Q: A lysine on a strand of the Mycoplasmoides gallisepticum ATP synthase epsilon chain meets three glutamates of an antibody Fv.

The target is: MVKLKVLSPNGTLFDEKIEMVIVKGAEGYAGFMRNTQPSIFAINNSVGYITYPDKTKKSVVIENATLYCNKDLIKIFALDFVIADNLSYDEIMKRKKDLESKIKDTTDTKELIRLQHALDIELLKLKEAK

The starting binder is: VH: EVQLVQSGAEVKKPGSSVKVSCKASGYTFTDYEIHWVRQAPGQGLEWIGEIVPALGMANYNQKFKDRATLTVDKSTSTAYMELSSLRSEDTAVYYCARLLPGGGAMEVFDIWGQGTLVTVSS VL: DIQMTQSPSSVSASVGDRVTITCKASQGIENGVAWYQQKPGKSPKLLIYAGGRLMSGVPSRFSDSGSGTDFTLTISSLQPEDFATYFCQQGFKSPLTFGGGTKVEIK

Predicted complex (target, then binder):
């Protein structure tokens, strides 16, 4: 067993014992579990997977994150980290439509890039919402 | 030998800031977390926050979130804790401590600095 | 936050005595508590973690027991070097929290 602690600028998003977390980086998926040597791993905006000690598996949407691990502690510093069971289809659709409207109205290149990245995250969440 | 050596005692006035240093030696600084803990005179221990030196990223006890800043300088293997808007109740010994790897999924500390007394008085 | 309530606040004891210190968590802790020893003017020293694992160099007269919310540090036969203050700590959930301490004094 390993402890996963997920931290954001606004506080702790997740703080539980797990069996394994699978995350996606630039070169593919990597699994992190007990007895991993000190490592850093950059996480793409993507869907990850948590296996709990009872072998239950849950998907998670991860935004703007870096993973650190040492033996039986894993820390992920993320802007957002949301287990799929906690996603609201209606809230995601609302944010998606708001972002699409802002993209249509935006002329600033930096703002357009920011809004497109935000929309991509909502689309990942929508895929995982059930 | 693995050591954390802290800066010397400080006397501060209310409303000012203090920055305590913690120099690590005898191990690979970026492989281990540093946490900060304080102890008021004759009192127990209070956790301030944590920093991952490899990332330069910190997390705080909500009690200190608006006043504490944790940083590192990897080139000198030194961690820093800055506490602003000091009050008399901030008078304490401030410790840096290294997180024990493989602590059984617990956050516990195997190496402690010698402590830095910060006294806040008018 | 998980509150750690430690008792007694002090113990007067003689060399050779069995000393028991208790620590109660406000909610369940699965991997036990850590125990630290602190001598006057010194930083804390980790003795026990992860449900009874002794740090290297810690004598076997130190042990812990308990589960859930109730934990106990036992010194089976107190030695002169054991007169100190002892703290429990939960390392399970942020913010990390410590007991108020138990001062073990010579009688």
């Amino acid at each position: 067993m390993v402890k996963l602690k997920v931290l954001s600028p606004n506080g702790t998003l997740f703080d539980e014992k797990i069996e394994m977390v699978i995350v996606k980086g630039a070169e593919g998926y990597a699994g992190f579990m007990r007895n991993t040597q000190p490592s850093i791993f950059a996480i793409n905006n993507s869907v990850g997977y948590i296996t709990y000690p009872d072998k239950t598996k849950k998907s998670v949407v991860i935004e703007n994150a870096t993973l650190y691990c040492n033996k039986d502690l894993i820390k992920i510093f993320a802007l957002d980290f949301v287990i799929a069971d906690n996603l609201s289809y209606d809230e995601i659709m609302k944010r998606k439509k708001d972002l699409e409207s802002k993209i249509k109205d935006t002329t600033d290149t930096k703002e357009l890039i920011r809004l497109q990245h935000a929309l991509d995250i909502e689309l990942l969440k929508l895929k995982e919402a059930k | 030998e693995v050591q954390l050596v802290q800066s010397g005692a400080e006397v501060k006035k209310p409303g000012s800031s203090v920055k305590v240093s913690c120099k690590a030696s005898g191990y690979t600084f970026t492989d281990y977390e540093i946490h900060w803990v304080r102890q008021a005179p004759g009192q127990g221990l209070e956790w301030i926050g944590e920093i991952v030196p490899a990332l330069g990223m910190a997390n705080y006890n909500q009690k200190f979130k608006d006043r504490a800043t944790l940083t590192v300088d990897k080139s000198t293997s030194t961690a820093y804790m800055e506490l602003s808007s000091l009050r008399s109740e901030d008078t304490a010994v401030y410790y840096c401590a290294r997180l024990l790897p493989g602590g059984g999924a617990m956050e516990v500390f195997d190496i402690w600095g010698q402590g830095t007394l910060v006294t806040v008085s008018s | 936050d998980i509150q750690m309530t430690q008792s007694p606040s002090s113990v007067s004891a003689s060399v050779g005595d069995r000393v028991t210190i208790t620590c109660k968590a406000s909610q369940g802790i699965e991997n036990g508590v850590a125990w630290y020893q602190q001598k006057p003017g010194k930083s804390p020293k980790l003795l026990i973690y992860a449900g009874g694992r002794l740090m290297s160099g810690v004598p076997s007269r130190f042990s812990d027991s308990g589960s859930g919310t109730d934990f106990t540090l036992t010194i089976s036969s107190l030695q002169p070097e054991d007169f100190a203050t002892y703290f429990c700590q939960q390392g399970f959930k942020s913010p990390l929290t410590f007991g108020g301490g138990t001062k073990v004094e010579i009688k």

How should I read the changes?

A: Structures and outcomes are computed rather than measured, with each shift in binding reflecting how a structure predictor rates that variant's interface. That lysine is Lys75. Binder residues are marked heavy or light, unmarked residues are the target's, and numbering is sequential along each chain.

Q: The first step combines heavy Pro101Leu in CDR-H3 and light Phe92Tyr in CDR-L3. The proline grazes Asn70 and Lys71, and the phenylalanine's backbone hydrogen-bonds to Lys3. What happens?

A: Predicted binding is about unchanged, so the start remains the running best. Leucine rests against Asn70 and tyrosine keeps the backbone bond, but polar contacts lost elsewhere may offset the packing.

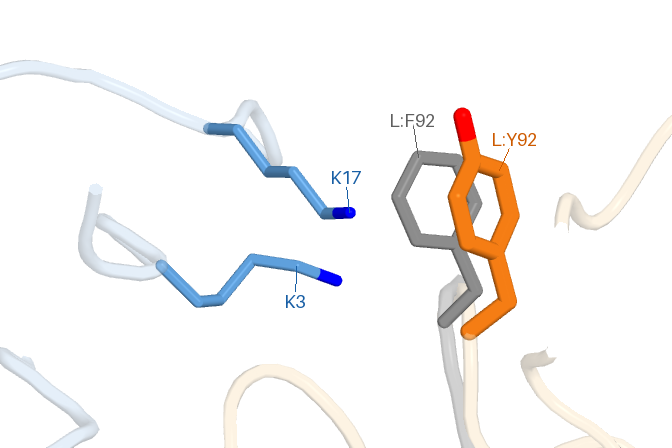
Light Phe92Tyr with Lys3 and Lys17, showing the old side chain gray, the new orange and target residues blue. These views use one predicted model apiece and draw its polar contacts as dashes; the text follows the consensus of the predictions, so the two can differ.

Q: What about heavy Glu50Phe in CDR-H2, replacing salt bridges to Lys5 and Lys75?

A: It is predicted to bind slightly more tightly and becomes the running best. The ring lies against Leu7, Lys75 and Phe77. It probably suits this hydrophobic patch, while other glutamates still pair with both lysines.

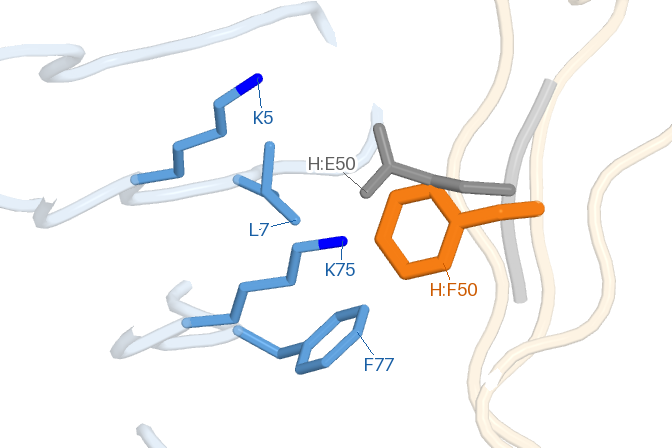
Heavy Glu50Phe with Lys5, Leu7, Lys75 and Phe77.

Q: Heavy Phe50Glu removes that ring, alongside light Lys93Arg and Ser94Asp. The old lysine contacts Asp15 and Glu16, the serine Lys5 and Asp15. The result?

A: Modelled binding stays level, and nothing is kept. Glutamate regains its bridges, arginine bonds to the Asp15 backbone, and aspartate pairs with Lys5 but sits near the negative Asp15. Gains and losses may cancel.

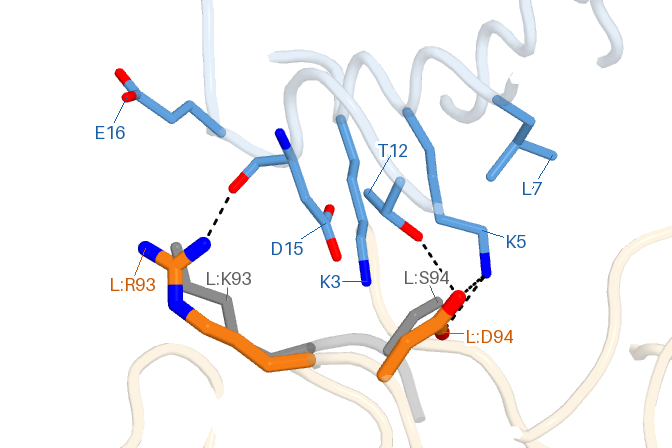
Light Ser94Asp and Lys93Arg with Lys5, Asp15 and Glu16.

Q: Suppose heavy Phe50Glu comes instead with heavy Tyr32Asn in CDR-H1 and light Gly32Asp in CDR-L1, two positions lacking steady contacts?

A: Again predicted binding hardly moves, and the running best stands. The aspartate forms a salt bridge with Lys17, perhaps compensating for the ring's lost packing.

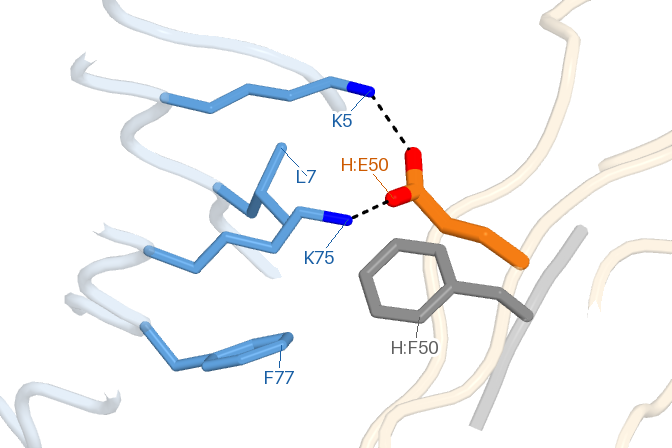
Heavy Phe50Glu with Lys5, Leu7, Lys75 and Phe77.

Q: Next come heavy Met57Leu and Glu107Tyr. The CDR-H2 methionine touches Thr66 and Phe77, while the CDR-H3 glutamate touches Leu73 and bridges Lys5 and Lys75. How do they fare?

A: The variant is predicted to bind far more weakly and is dropped. Its placement is too uncertain to read contacts from. Losing the bridges is a plausible cause, though the changes are not separated.

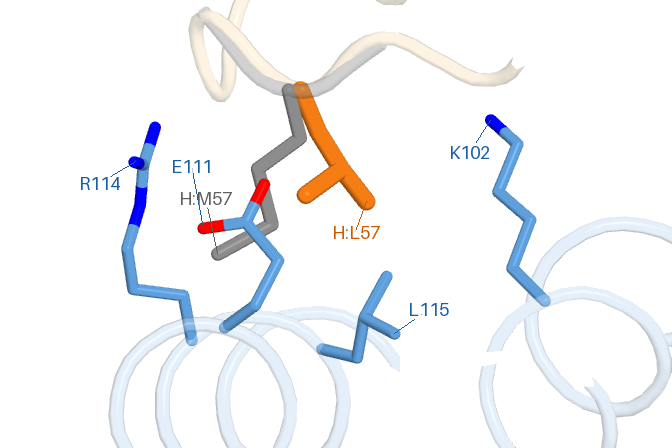
Heavy Met57Leu with Lys102, Glu111, Arg114 and Leu115, the old binder overlaid on the new pose.

Q: And light Glu30Trp with Asn31Asp in CDR-L1? The glutamate pairs with Lys17, which the asparagine only brushes.

A: This one is expected to bind slightly more weakly and is set aside. Aspartate takes over the Lys17 bridge, but tryptophan finds no steady partner, apparently adding bulk without useful packing.

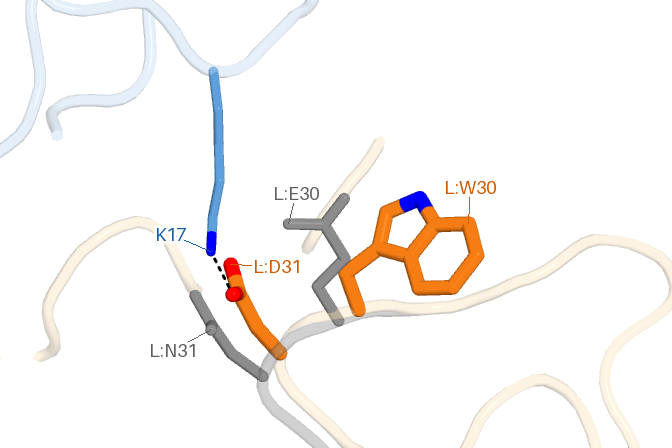
Light Asn31Asp and Glu30Trp with Lys17.

Q: Heavy Glu33 in CDR-H1 lies against Tyr68 and bridges Lys75. What does heavy Glu33Tyr do alone?

A: Predicted binding falls sharply, so glutamate stays. No reliable pose emerges. Lys75 probably needs this charge, or the larger ring may not fit.

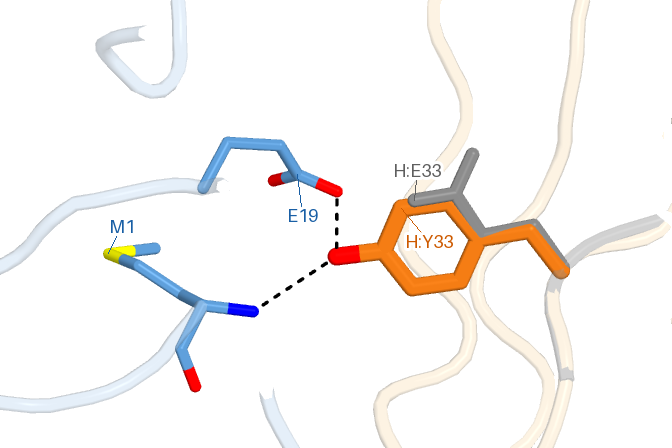
Heavy Glu33Tyr with Met1 and Glu19, the old binder overlaid on the new pose.

Q: How about heavy Met57Phe and Glu107His with light Phe92Asp? The methionine meets Thr66 and Phe77, the glutamate bridges Lys5 and Lys75, and the old phenylalanine meets Lys3 and Lys17.

A: The trio is predicted to bind far more weakly and is discarded, with no dependable pose. Both variants lacking heavy Glu107 fare badly, which suggests its charge matters, but both also replace heavy Met57.

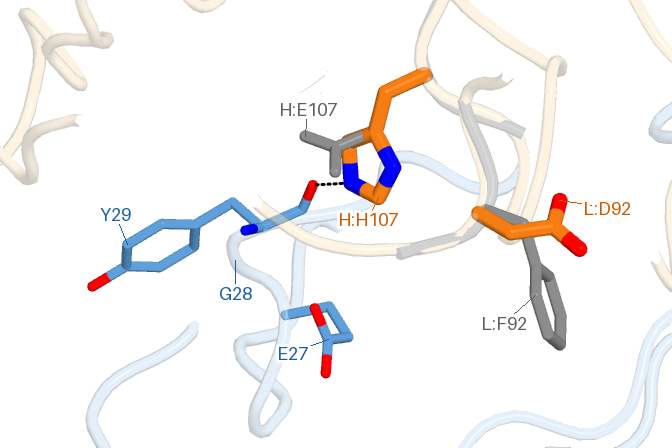
Heavy Glu107His and light Phe92Asp with Glu27, Gly28 and Tyr29, the old binder overlaid on the new pose.

Q: Heavy Phe50Asp and light Glu30Leu replace the ring on Leu7, Lys75 and Phe77 and the bridge to Lys17. What follows?

A: Far weaker binding is predicted, and neither is retained. The pose is unresolved. Aspartate may be too short to bridge as glutamate does while lacking the ring's packing, and losing the Lys17 bridge could add to that.

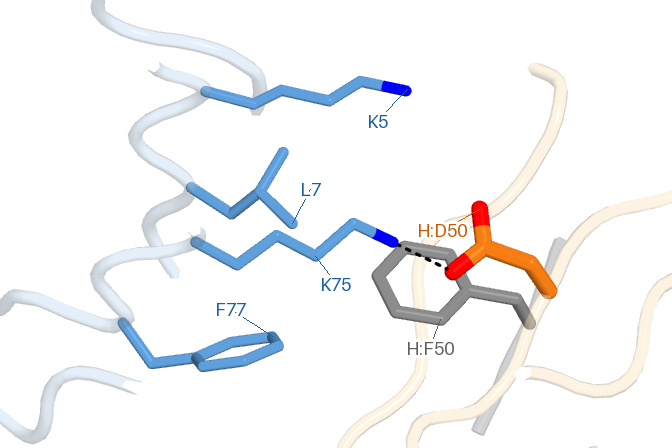
Heavy Phe50Asp with Lys5, Leu7, Lys75 and Phe77.

Q: Heavy Gly103Ala in CDR-H3 and light Gly32Asp replace glycines with no lasting contacts. Any effect?

A: The pair is predicted to bind more tightly, giving a new running best. Aspartate joins light Glu30 at Lys17, alanine skims Asp72, and heavy Asp31 regains backbone bonds to Tyr68 and Asn70. Both the extra bridge and a stiffer loop could contribute.

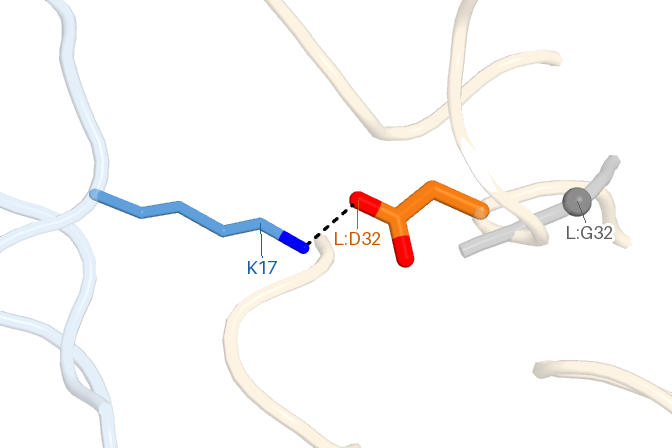
Light Gly32Asp with Lys17.

Q: Heavy Pro101Leu and light Phe92Tyr return, with the proline now against Asn70 and the phenylalanine contacting Lys3 and Lys17. What happens here?

A: They are predicted to bind more weakly and are left behind. Both keep those contacts, so the cause is unclear, though heavy Asp31 loses its bond to Tyr68.

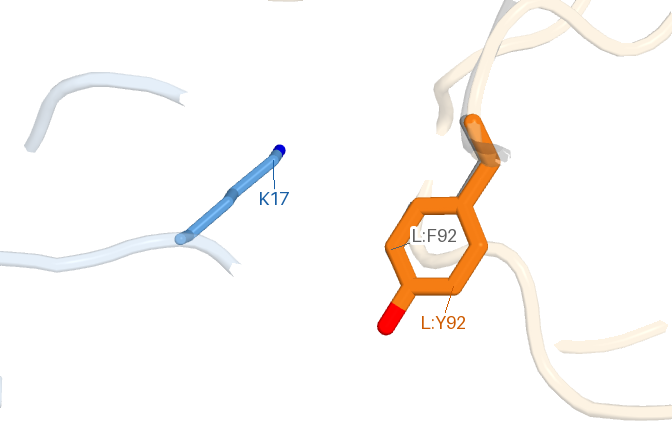
Light Phe92Tyr with Lys17.

Q: What if those same residues undergo heavy Pro101Glu and light Phe92Asp, while heavy Met57Val replaces the methionine on Thr66 and Phe77?

A: Modelled binding weakens, and the running best holds. Aspartate bridges Lys3 and glutamate touches Lys71, but valine reaches only Phe77. Backbone bonds to Tyr68, Asn70 and Asp72 disappear, perhaps outweighing the new bridge.

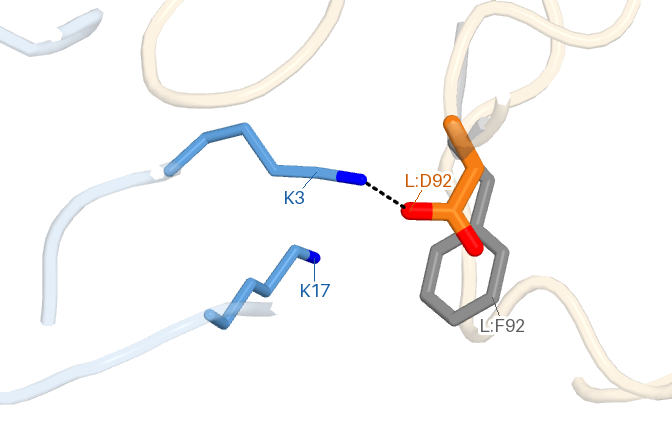
Light Phe92Asp with Lys3 and Lys17.

Q: Take light Phe92Tyr, Lys93Arg and Ser94Asp together. This stretch contacts Lys3, Lys5, Asp15, Glu16 and Lys17. How does it compare?

A: It is predicted to bind slightly more tightly, and all three carry forward. Tyrosine preserves the old contacts, while arginine loses the Glu16 bridge, bonds to the Asp15 backbone and nears the positive Lys3. Aspartate's bridge to Lys5 may help, but no change is isolated.

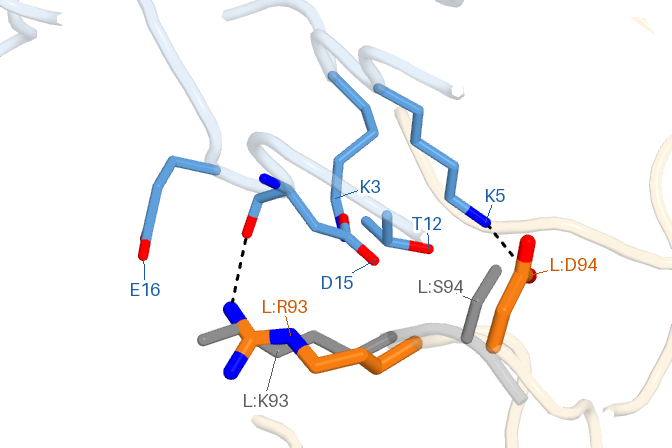
Light Lys93Arg and Ser94Asp with Lys3, Lys5, Asp15 and Glu16.

Q: And heavy Leu55Tyr with Gly104Tyr? The CDR-H2 leucine touches Ile40, Thr66 and Phe77, and the CDR-H3 glycine's backbone bonds to Asp72.

A: Slightly tighter predicted binding makes this the running best. Heavy Tyr55 settles against Ser39, Ile40 and Tyr68, heavy Met57 adds Ile40 and Tyr68, and heavy Tyr104 keeps the backbone bond. Broader packing may explain the pair's gain.

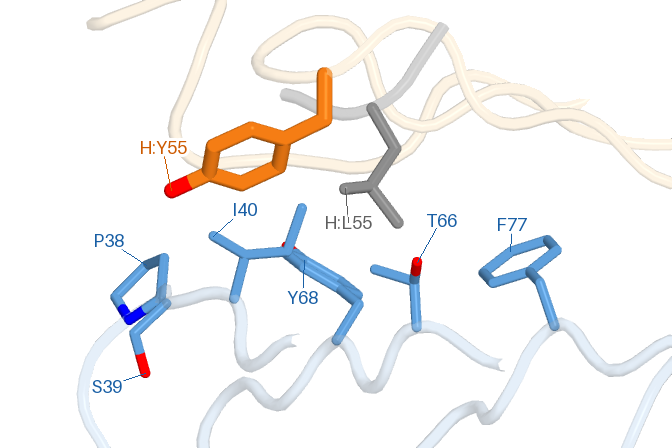
Heavy Leu55Tyr with Ser39, Ile40, Thr66, Tyr68 and Phe77.

Q: Heavy Tyr55Leu takes that ring off Ser39, Ile40 and Tyr68, and heavy Pro101Leu replaces a proline now touching Lys71. Where does that lead?

A: Predicted binding is much the same, so neither is adopted. Heavy Leu55 recovers its earlier contacts and heavy Leu101 touches Asn70 and Lys71, seemingly a comparable way of packing.

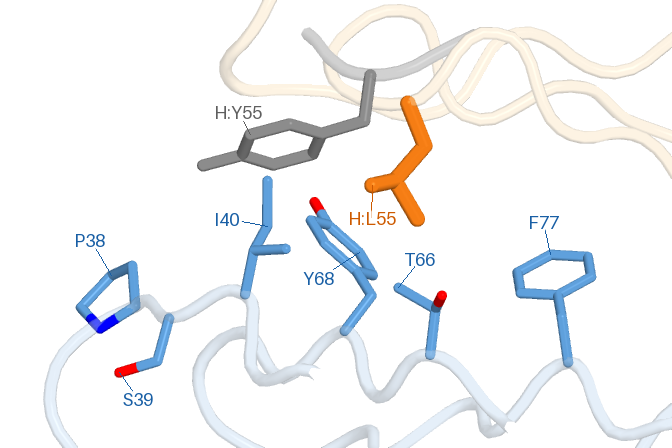
Heavy Tyr55Leu with Ser39, Ile40, Thr66, Tyr68 and Phe77.

Q: Which design is best overall?

A: It carries heavy Glu50Phe, Leu55Tyr, Gly103Ala and Gly104Tyr with light Gly32Asp, Phe92Tyr, Lys93Arg and Ser94Asp. It is predicted to bind far more tightly than the start, with a confidently modelled interface.

Its sequence is: VH: EVQLVQSGAEVKKPGSSVKVSCKASGYTFTDYEIHWVRQAPGQGLEWIGFIVPAYGMANYNQKFKDRATLTVDKSTSTAYMELSSLRSEDTAVYYCARLLPGAYAMEVFDIWGQGTLVTVSS VL: DIQMTQSPSSVSASVGDRVTITCKASQGIENDVAWYQQKPGKSPKLLIYAGGRLMSGVPSRFSDSGSGTDFTLTISSLQPEDFATYFCQQGYRDPLTFGGGTKVEIK

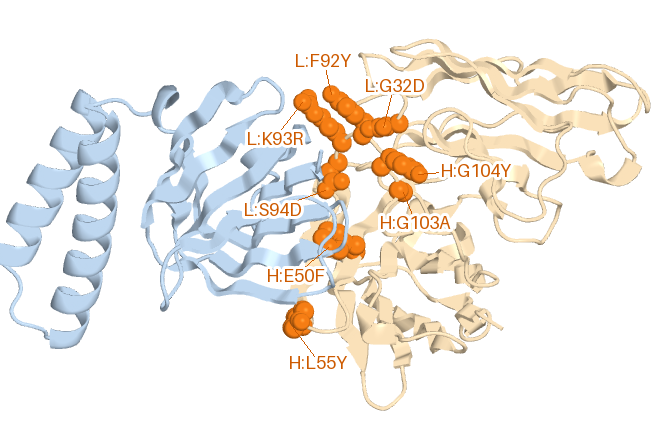
The final complex, with the target pale blue, the binder pale orange and side chains differing from the start as orange spheres.

Q: What does this target want from a binder?

A: The predictions favor acidic side chains facing its strand lysines: heavy Glu33 and Glu107 at Lys75, heavy Glu107 and light Asp94 at Lys5, and light Glu30 and Asp32 at Lys17. Over Leu7, Ile40, Tyr68 and Phe77, they favor hydrophobic packing from heavy Phe50, heavy Met57 and tyrosine or leucine at heavy 55.

They argue most directly against tyrosine at heavy 33. Combined changes also caution against rings at heavy 107, aspartate at heavy 50 and hydrophobic residues at light 30, and no variant replacing heavy Pro101 comes out ahead. A new salt bridge looks most useful when the surrounding packing and backbone bonds survive.